# Minibinder edits against a bacterial pyridoxamine 5'-phosphate oxidase N-terminal domain-containing protein

Target sequence: MQLHDEINQFIQKCESIIISSLNLNNQAICSYTPIIKIKNNFYIYISEIAEHFEGVKYNNKNIEIMFIEDEKDCMSIFARKRLKFRVESIEITRDSQLFEQVLNTYENENNKEVIQIIKNMKDFHLFQLILKNGRYVKGFGKAYEINEGVINLVNSKGHK

Starting binder, 64 residues: MSRRKRRILRRRARILRELARAYRRRSRGRGGAAARAFLQQVASALSLDATDEEIDEALRELER

Predicted starting complex, target first:
């Protein structure tokens, strides 16, 4: 299986992300949210009162996200699979067709009660996350940089 | 308490009340433990940082 396909399968397994953002006082905020994945597009639906909202909305070019393997699913904590990207966030306005399309597509039998409630709450905002440079790490000294869809092996030669 | 903190508390209280009201409509009036569990799960999943007291207050408004 090609590395590109492995990365895509890993993304599809992850239903949530960790978000690193900066608020308007340049304080680091580490947070969590479910991620919406539609084809090759990524979105988050977050509340105005959540700690990460300020950075995601108003400091929108200083964000990293991480997809990470559950601890219980990894072979070793030293080989825990993870994939991070620098991102830019773009707000999708509530009155747009895209807003409704994204939330309706994300809705399924497992989340429909929550989605049907929060999609109409004006304190929640939808953001598209535009993925930039990324880094994929899996154990055994294997790390890969992702730049504009090109995946390169990063070798830690310092472990001789 | 600062004006910013008061605004956050009022907004969170409103969000919790809207969640509780919407749950009550969809559950055809089921309340109690099920409603509380729903609010706890949603507030946690959406990183709202709601306290148990805030959740209980939102539920008290619906039981009247």

The site on the target combined a helical surface (E113, V114, Q116, I117, I118), strand residues (Y32, P34, F124) and loops carrying E48, I49, M121 and D123. The binder's first helix lay across I49, M121 and I117, with R11 and R14 forming salt bridges to target E48 and D123. Its second helix presented F38, V42 and L46 to the target, and the following loop supplied S47 and L48.

All structures and binding effects described here were computed, not measured. Each variant was compared with the template, the best design up to that point.

## A45G

In summary, A45G was a large predicted improvement. Binder A45, in the second helix, had only grazed target Y32 and P34, and glycine stayed similarly close to them and to T33. Elsewhere, binder R4 gained a salt bridge to target E54. Removing the methyl group may have let the helix settle against the strand, although the contacts did not establish this. The variant became the template.

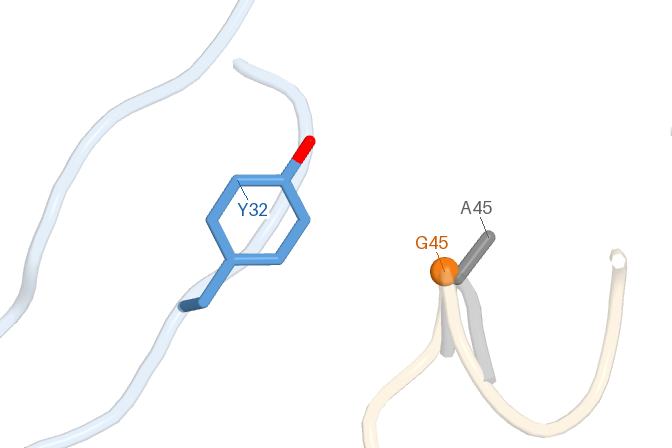
A45G near target Y32, with the old side chain in gray, the new one in orange and the target in blue. Throughout, dashed lines are the polar contacts of just the one model drawn; some don't hold up in repeat predictions, and the text doesn't count them.

## L48Y

L48Y registered as a large predicted regression from the template. Tyrosine in the binder's loop rested against target I49, as leucine had. However, binder R14 lost its salt bridge to target D123, binder E18 approached that like charge, and binder I15 and L46 lost target M121 and I118, respectively. The larger ring may have displaced its neighbors.

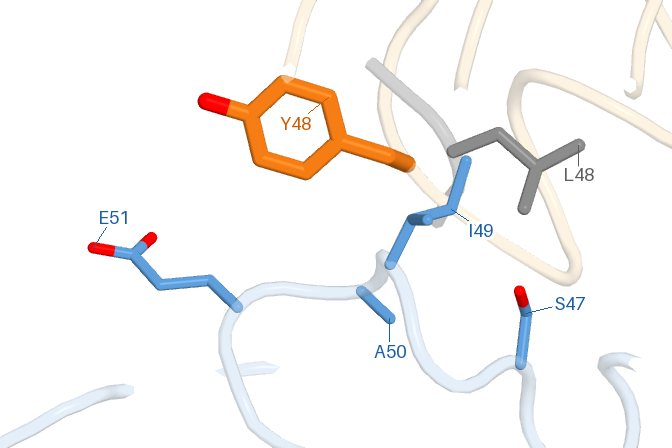
L48Y beside target S47, I49, A50 and E51.

## R4A+L48Y

Against the target, R4A+L48Y made for a much worse predicted binder. Alanine gave up the first helix's salt bridge to target E54, while tyrosine touched target S47 and I49. Binder I15 again lost target M121. Since L48Y alone had fared badly, the cost of R4A could not be judged.

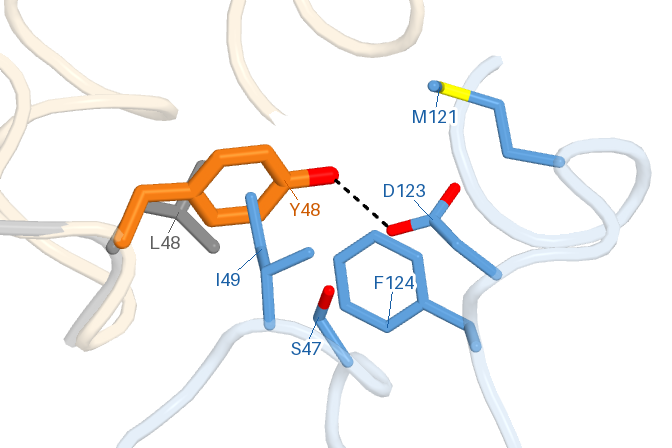
L48Y with target S47, I49, M121, D123 and F124.

## F38H+L48F

Carrying F38H+L48F, the binder was predicted to interact far more weakly than the template. Binder F38 had covered target E113, V114 and I117, and L48 had met target I49, but the variant could not be placed reliably. Either the more polar histidine or the bulkier loop residue could have been responsible.

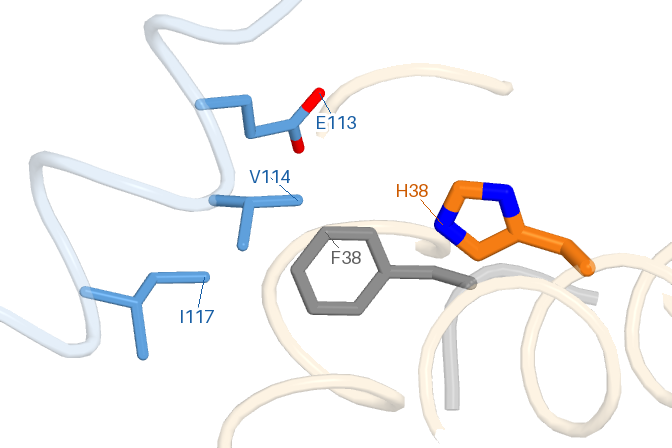
F38H with target E113, V114 and I117.

## L19M

The binder bearing L19M performed like the template in the prediction. Methionine in the first helix kept leucine's contact with target M121 and also reached F124. Binder Y23 and L46 gained target I117 and P34, respectively, while R4 lost its salt bridge. Another hydrophobic side chain appeared acceptable here, but the edit was not retained.

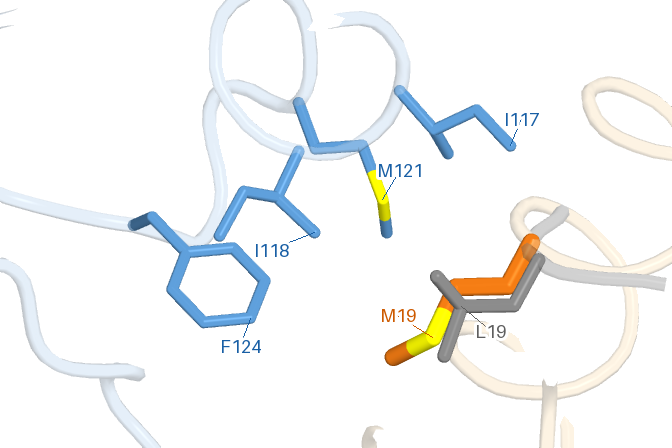
L19M among target I117, I118, M121 and F124.

## L46F

The predicted result for L46F was an improvement. Leucine at the end of the second helix had contacted target I118 and F124, and phenylalanine extended this to P34 and V114. The ring probably filled the hydrophobic pocket between the target's helix and strands more completely. Binder Y23 also reached target I117 and binder R30 paired with target E113, although binder E18 neared the acidic target D123. L46F joined A45G in the template.

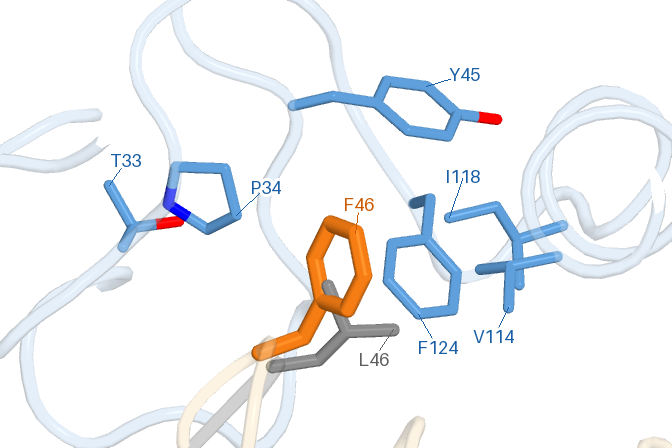
L46F surrounded by target T33, P34, Y45, V114, I118 and F124.

## I15L+R26L

I15L+R26L marked a computed advance on the template. Both edits lay in the first helix. L15 kept isoleucine's contacts with target I49 and D123 and added F124. R26 had hydrogen-bonded to target Q116 and lain against I117, whereas L26 lay against E113 and I117. Binder E18 also moved away from target D123, and F38 lost E113. Better nonpolar packing or less repulsion may have helped, but neither edit was tested alone. Both were carried forward.

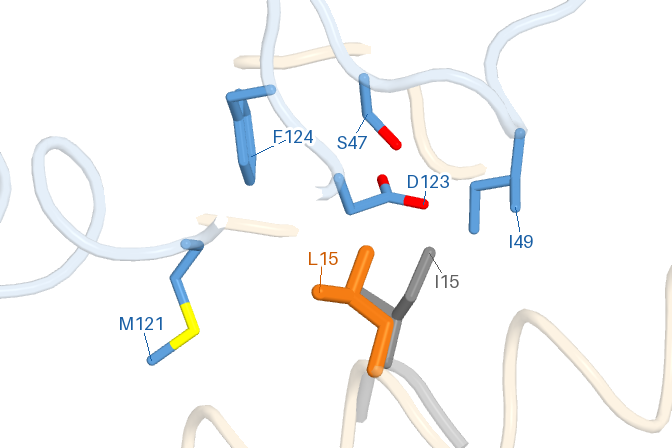
I15L with target S47, I49, M121, D123 and F124.

## L19Q

L19Q made for a far poorer binder in the model. Leucine had rested against target M121, whereas the glutamine variant had no dependable bound position. Given the tolerance for methionine, the likely problem was a polar amide in hydrophobic surroundings.

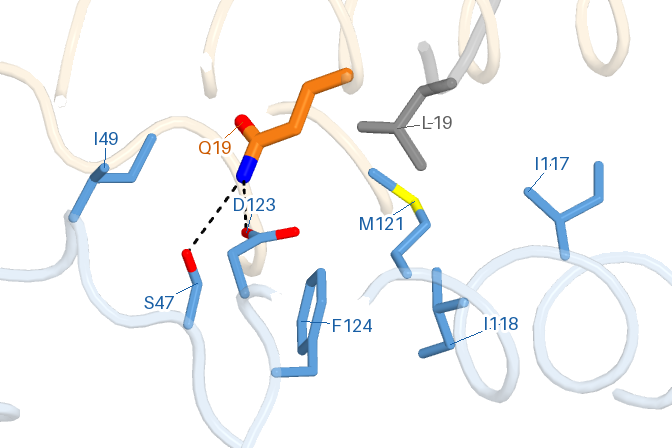
L19Q with target S47, I49, I117, I118, M121, D123 and F124.

## S47D

With S47D, the predicted interaction matched that of the template. The loop serine had hydrogen-bonded to the backbone of target Y32, while aspartate only brushed target S31, Y32, A50 and H52. Binder D49 was no longer close to the like charge of target E51, which may have offset the lost bond. The template was unchanged.

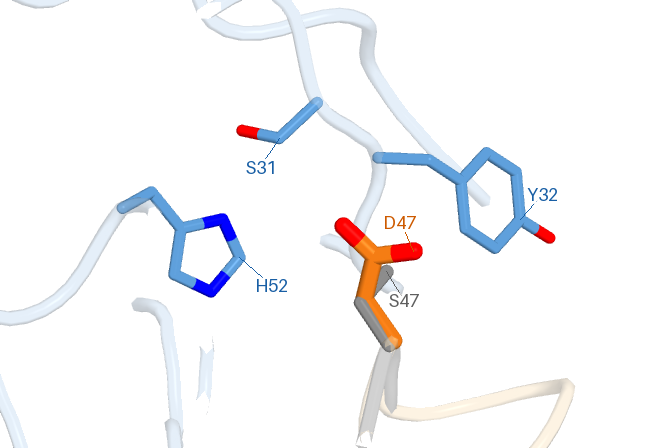
S47D near target S31, Y32 and H52.

## S27T+R36K

The binder bearing S27T+R36K was predicted to perform on a par with the template. Neither original residue had a persistent target contact. T27, in the first helix, just reached target E113, while K36, in the second, remained unengaged. Binder Y23 lost E113. These conservative edits seemed too peripheral to matter and were not kept.

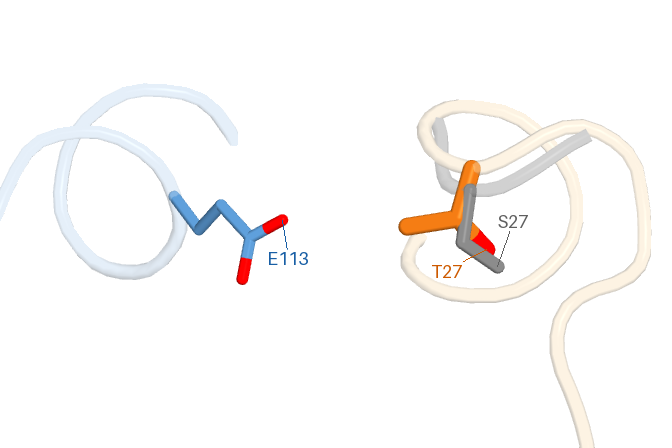
S27T near target E113.

## L19E

The computed outcome for L19E was a severe setback. Glutamate replaced the leucine facing target M121, and no reliable complex emerged. Burying a carboxylate among nonpolar side chains is costly, which would fit the glutamine and methionine results.

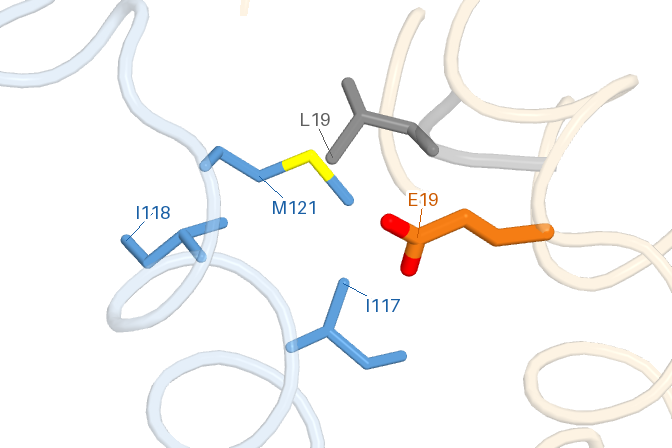
L19E, laid onto the earlier design's pose, with target I117, I118 and M121.

## L26H

L26H registered no predicted change from the template. Histidine kept leucine's contact with target I117 and exchanged E113 for Q116. Binder V42 gained target I118, while L15, E18 and A22 lost target F124, M121 and I117, respectively. Position 26 appeared to tolerate polarity, but leucine stayed.

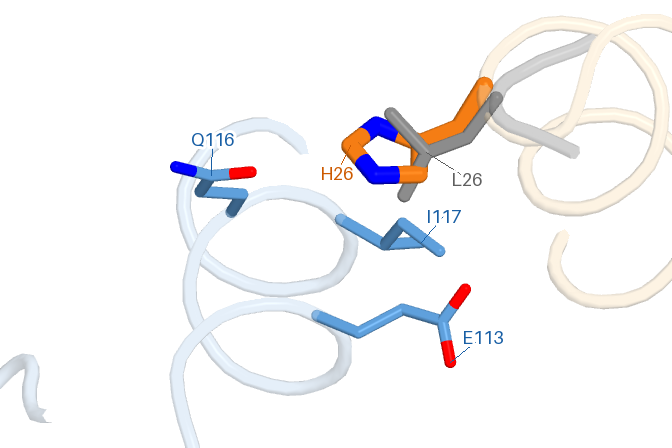
L26H beside target E113, Q116 and I117.

## F46I

Against the target, F46I gave a much worse predicted binder. Phenylalanine had spanned target P34, V114, I118 and F124, but isoleucine reached only F124. Binder Y23 and Q41 lost target I117 and V114, although L15 gained M121. The shorter, β-branched side chain probably left the pocket underfilled, so hydrophobicity alone seemed insufficient.

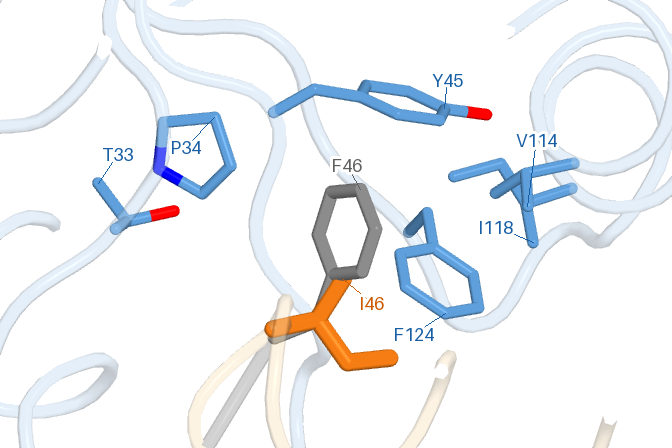
F46I among target T33, P34, Y45, V114, I118 and F124.

## F38R

Carrying F38R, the binder formed a far weaker modelled interaction than the template. Arginine made a salt bridge to target E113 but gave up the ring's contacts with V114 and I117, and binder Q41 also lost V114. The charge pair apparently could not replace that nonpolar cover.

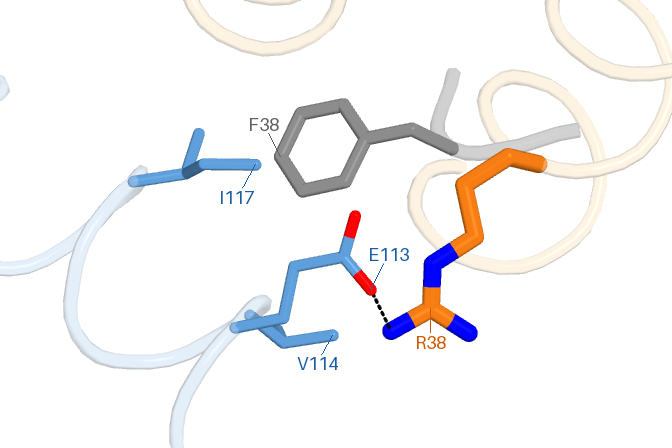
F38R with target E113, V114 and I117.

## R11H+F46Y

The binder bearing R11H+F46Y was computed to perform like the template. In the first helix, H11 lost arginine's salt bridge to target E48 but still touched E48 and I49, and it hydrogen-bonded to D123. Y46 kept target P34, I118 and F124 but not V114. The pocket seemed to accept another aromatic ring, although the edits could have offset each other. Neither was retained.

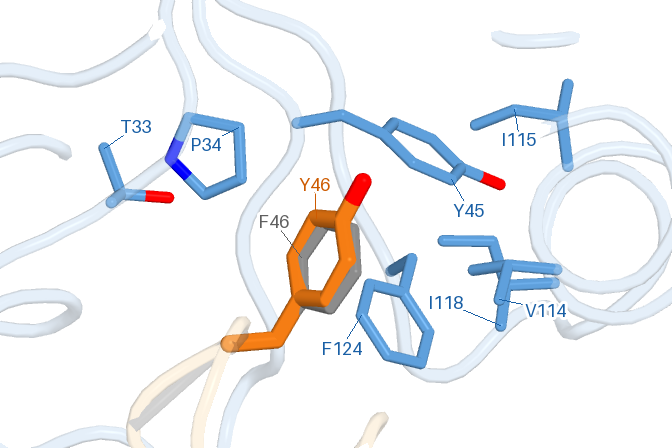
F46Y among target T33, P34, Y45, V114, I115, I118 and F124.

## F38Y

In summary, F38Y was a predicted setback. Tyrosine preserved the contacts with target V114 and I117 and added a hydrogen bond to the E113 backbone. Binder Q41 lost target V114, while L15 gained M121. The contacts did not clearly explain the decline, though it was milder than with arginine, perhaps because the ring remained.

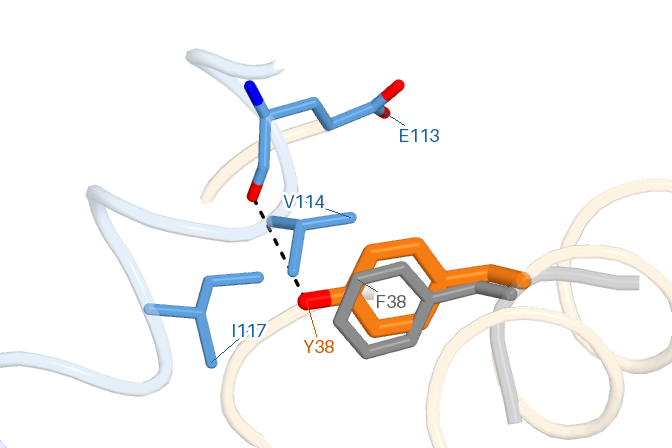
F38Y beside target E113, V114 and I117.

## F38Q+S47D

F38Q+S47D marked a steep computed regression from the template. Q38 hydrogen-bonded to target E113 but left V114 and I117, and binder Y23 lost E113. D47 again traded the bond to the target Y32 backbone for glancing contacts. Because S47D alone had been neutral, F38Q was the likely cause.

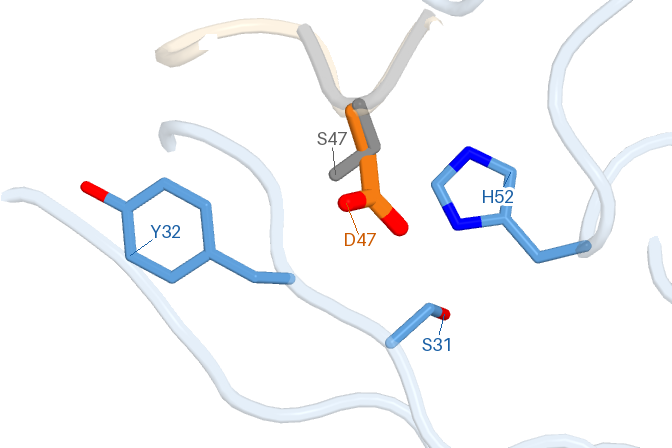
S47D in the double variant, near target S31, Y32 and H52.

## R12D

R12D made for a far worse binder in the prediction. Arginine in the first helix had lain against target I49, whereas the aspartate variant yielded no trustworthy placement. Aspartate lacks arginine's long aliphatic stem, and its charge may have been unfavorable near a target loop containing E48 and E51.

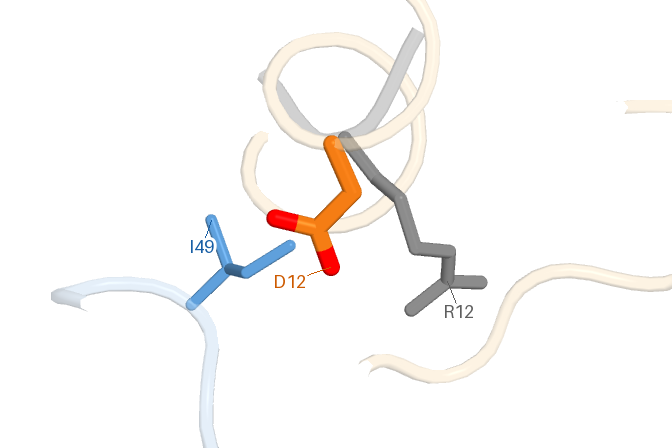
R12D, laid onto the earlier design's pose, with target I49.

## L26T

With L26T, the modelled interaction was comparable to the template's. Leucine had contacted target E113 and I117, while threonine only skimmed I117. Binder L15, E18 and A22 lost the same contacts as with histidine. Close packing at position 26 therefore appeared dispensable, and the template stood.

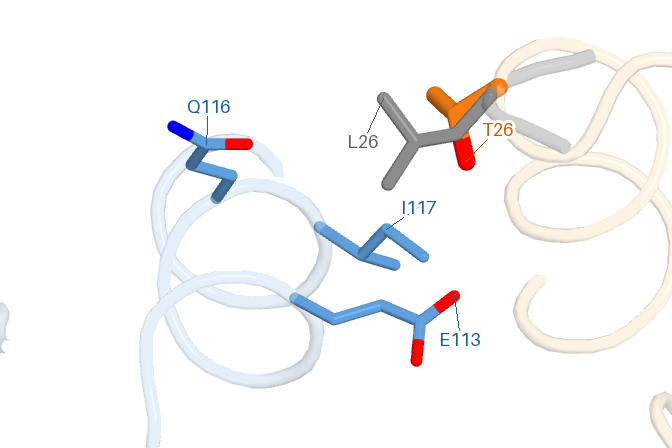
L26T near target E113, Q116 and I117.

## Final design

The best design carried I15L+R26L+A45G+L46F. It was predicted to bind far better than the starting design, with a confidently modelled interface.

Final sequence: MSRRKRRILRRRARLLRELARAYRRLSRGRGGAAARAFLQQVASGFSLDATDEEIDEALRELER

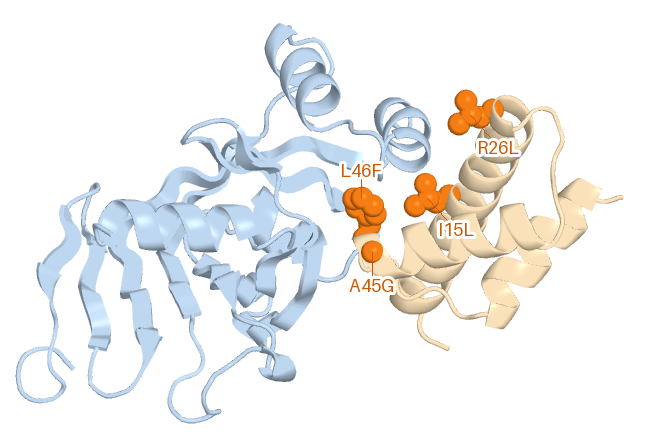
The final complex, with the target in pale blue, the binder in pale orange and the side chains that differ from the start as orange spheres.

## What the target wants from a binder

The predictions favored a hydrophobic center built on binder positions 19, 38 and 46. Position 46 did best with an aromatic ring filling the space among target P34, V114, I118 and F124, helped perhaps by the favorable glycine at 45. Position 38 favored phenylalanine over target V114 and I117, and position 19 accepted leucine or methionine against target M121. Around target I49, the preferred design held arginine at 12 and leucine at 15 and 48, although L15 was only tested together with L26.

Binder positions 26 and 47 were more permissive, as were 27 and 36 for conservative edits. R4 and R11 paired with target E54 and E48, but neither salt bridge appeared essential.

The predictions disfavored polar or charged residues at binder position 19, aspartate at 12, isoleucine at 46 and aromatic bulk at 48. They also disfavored replacing F38, even when the new side chain gained a salt bridge or hydrogen bond to target E113.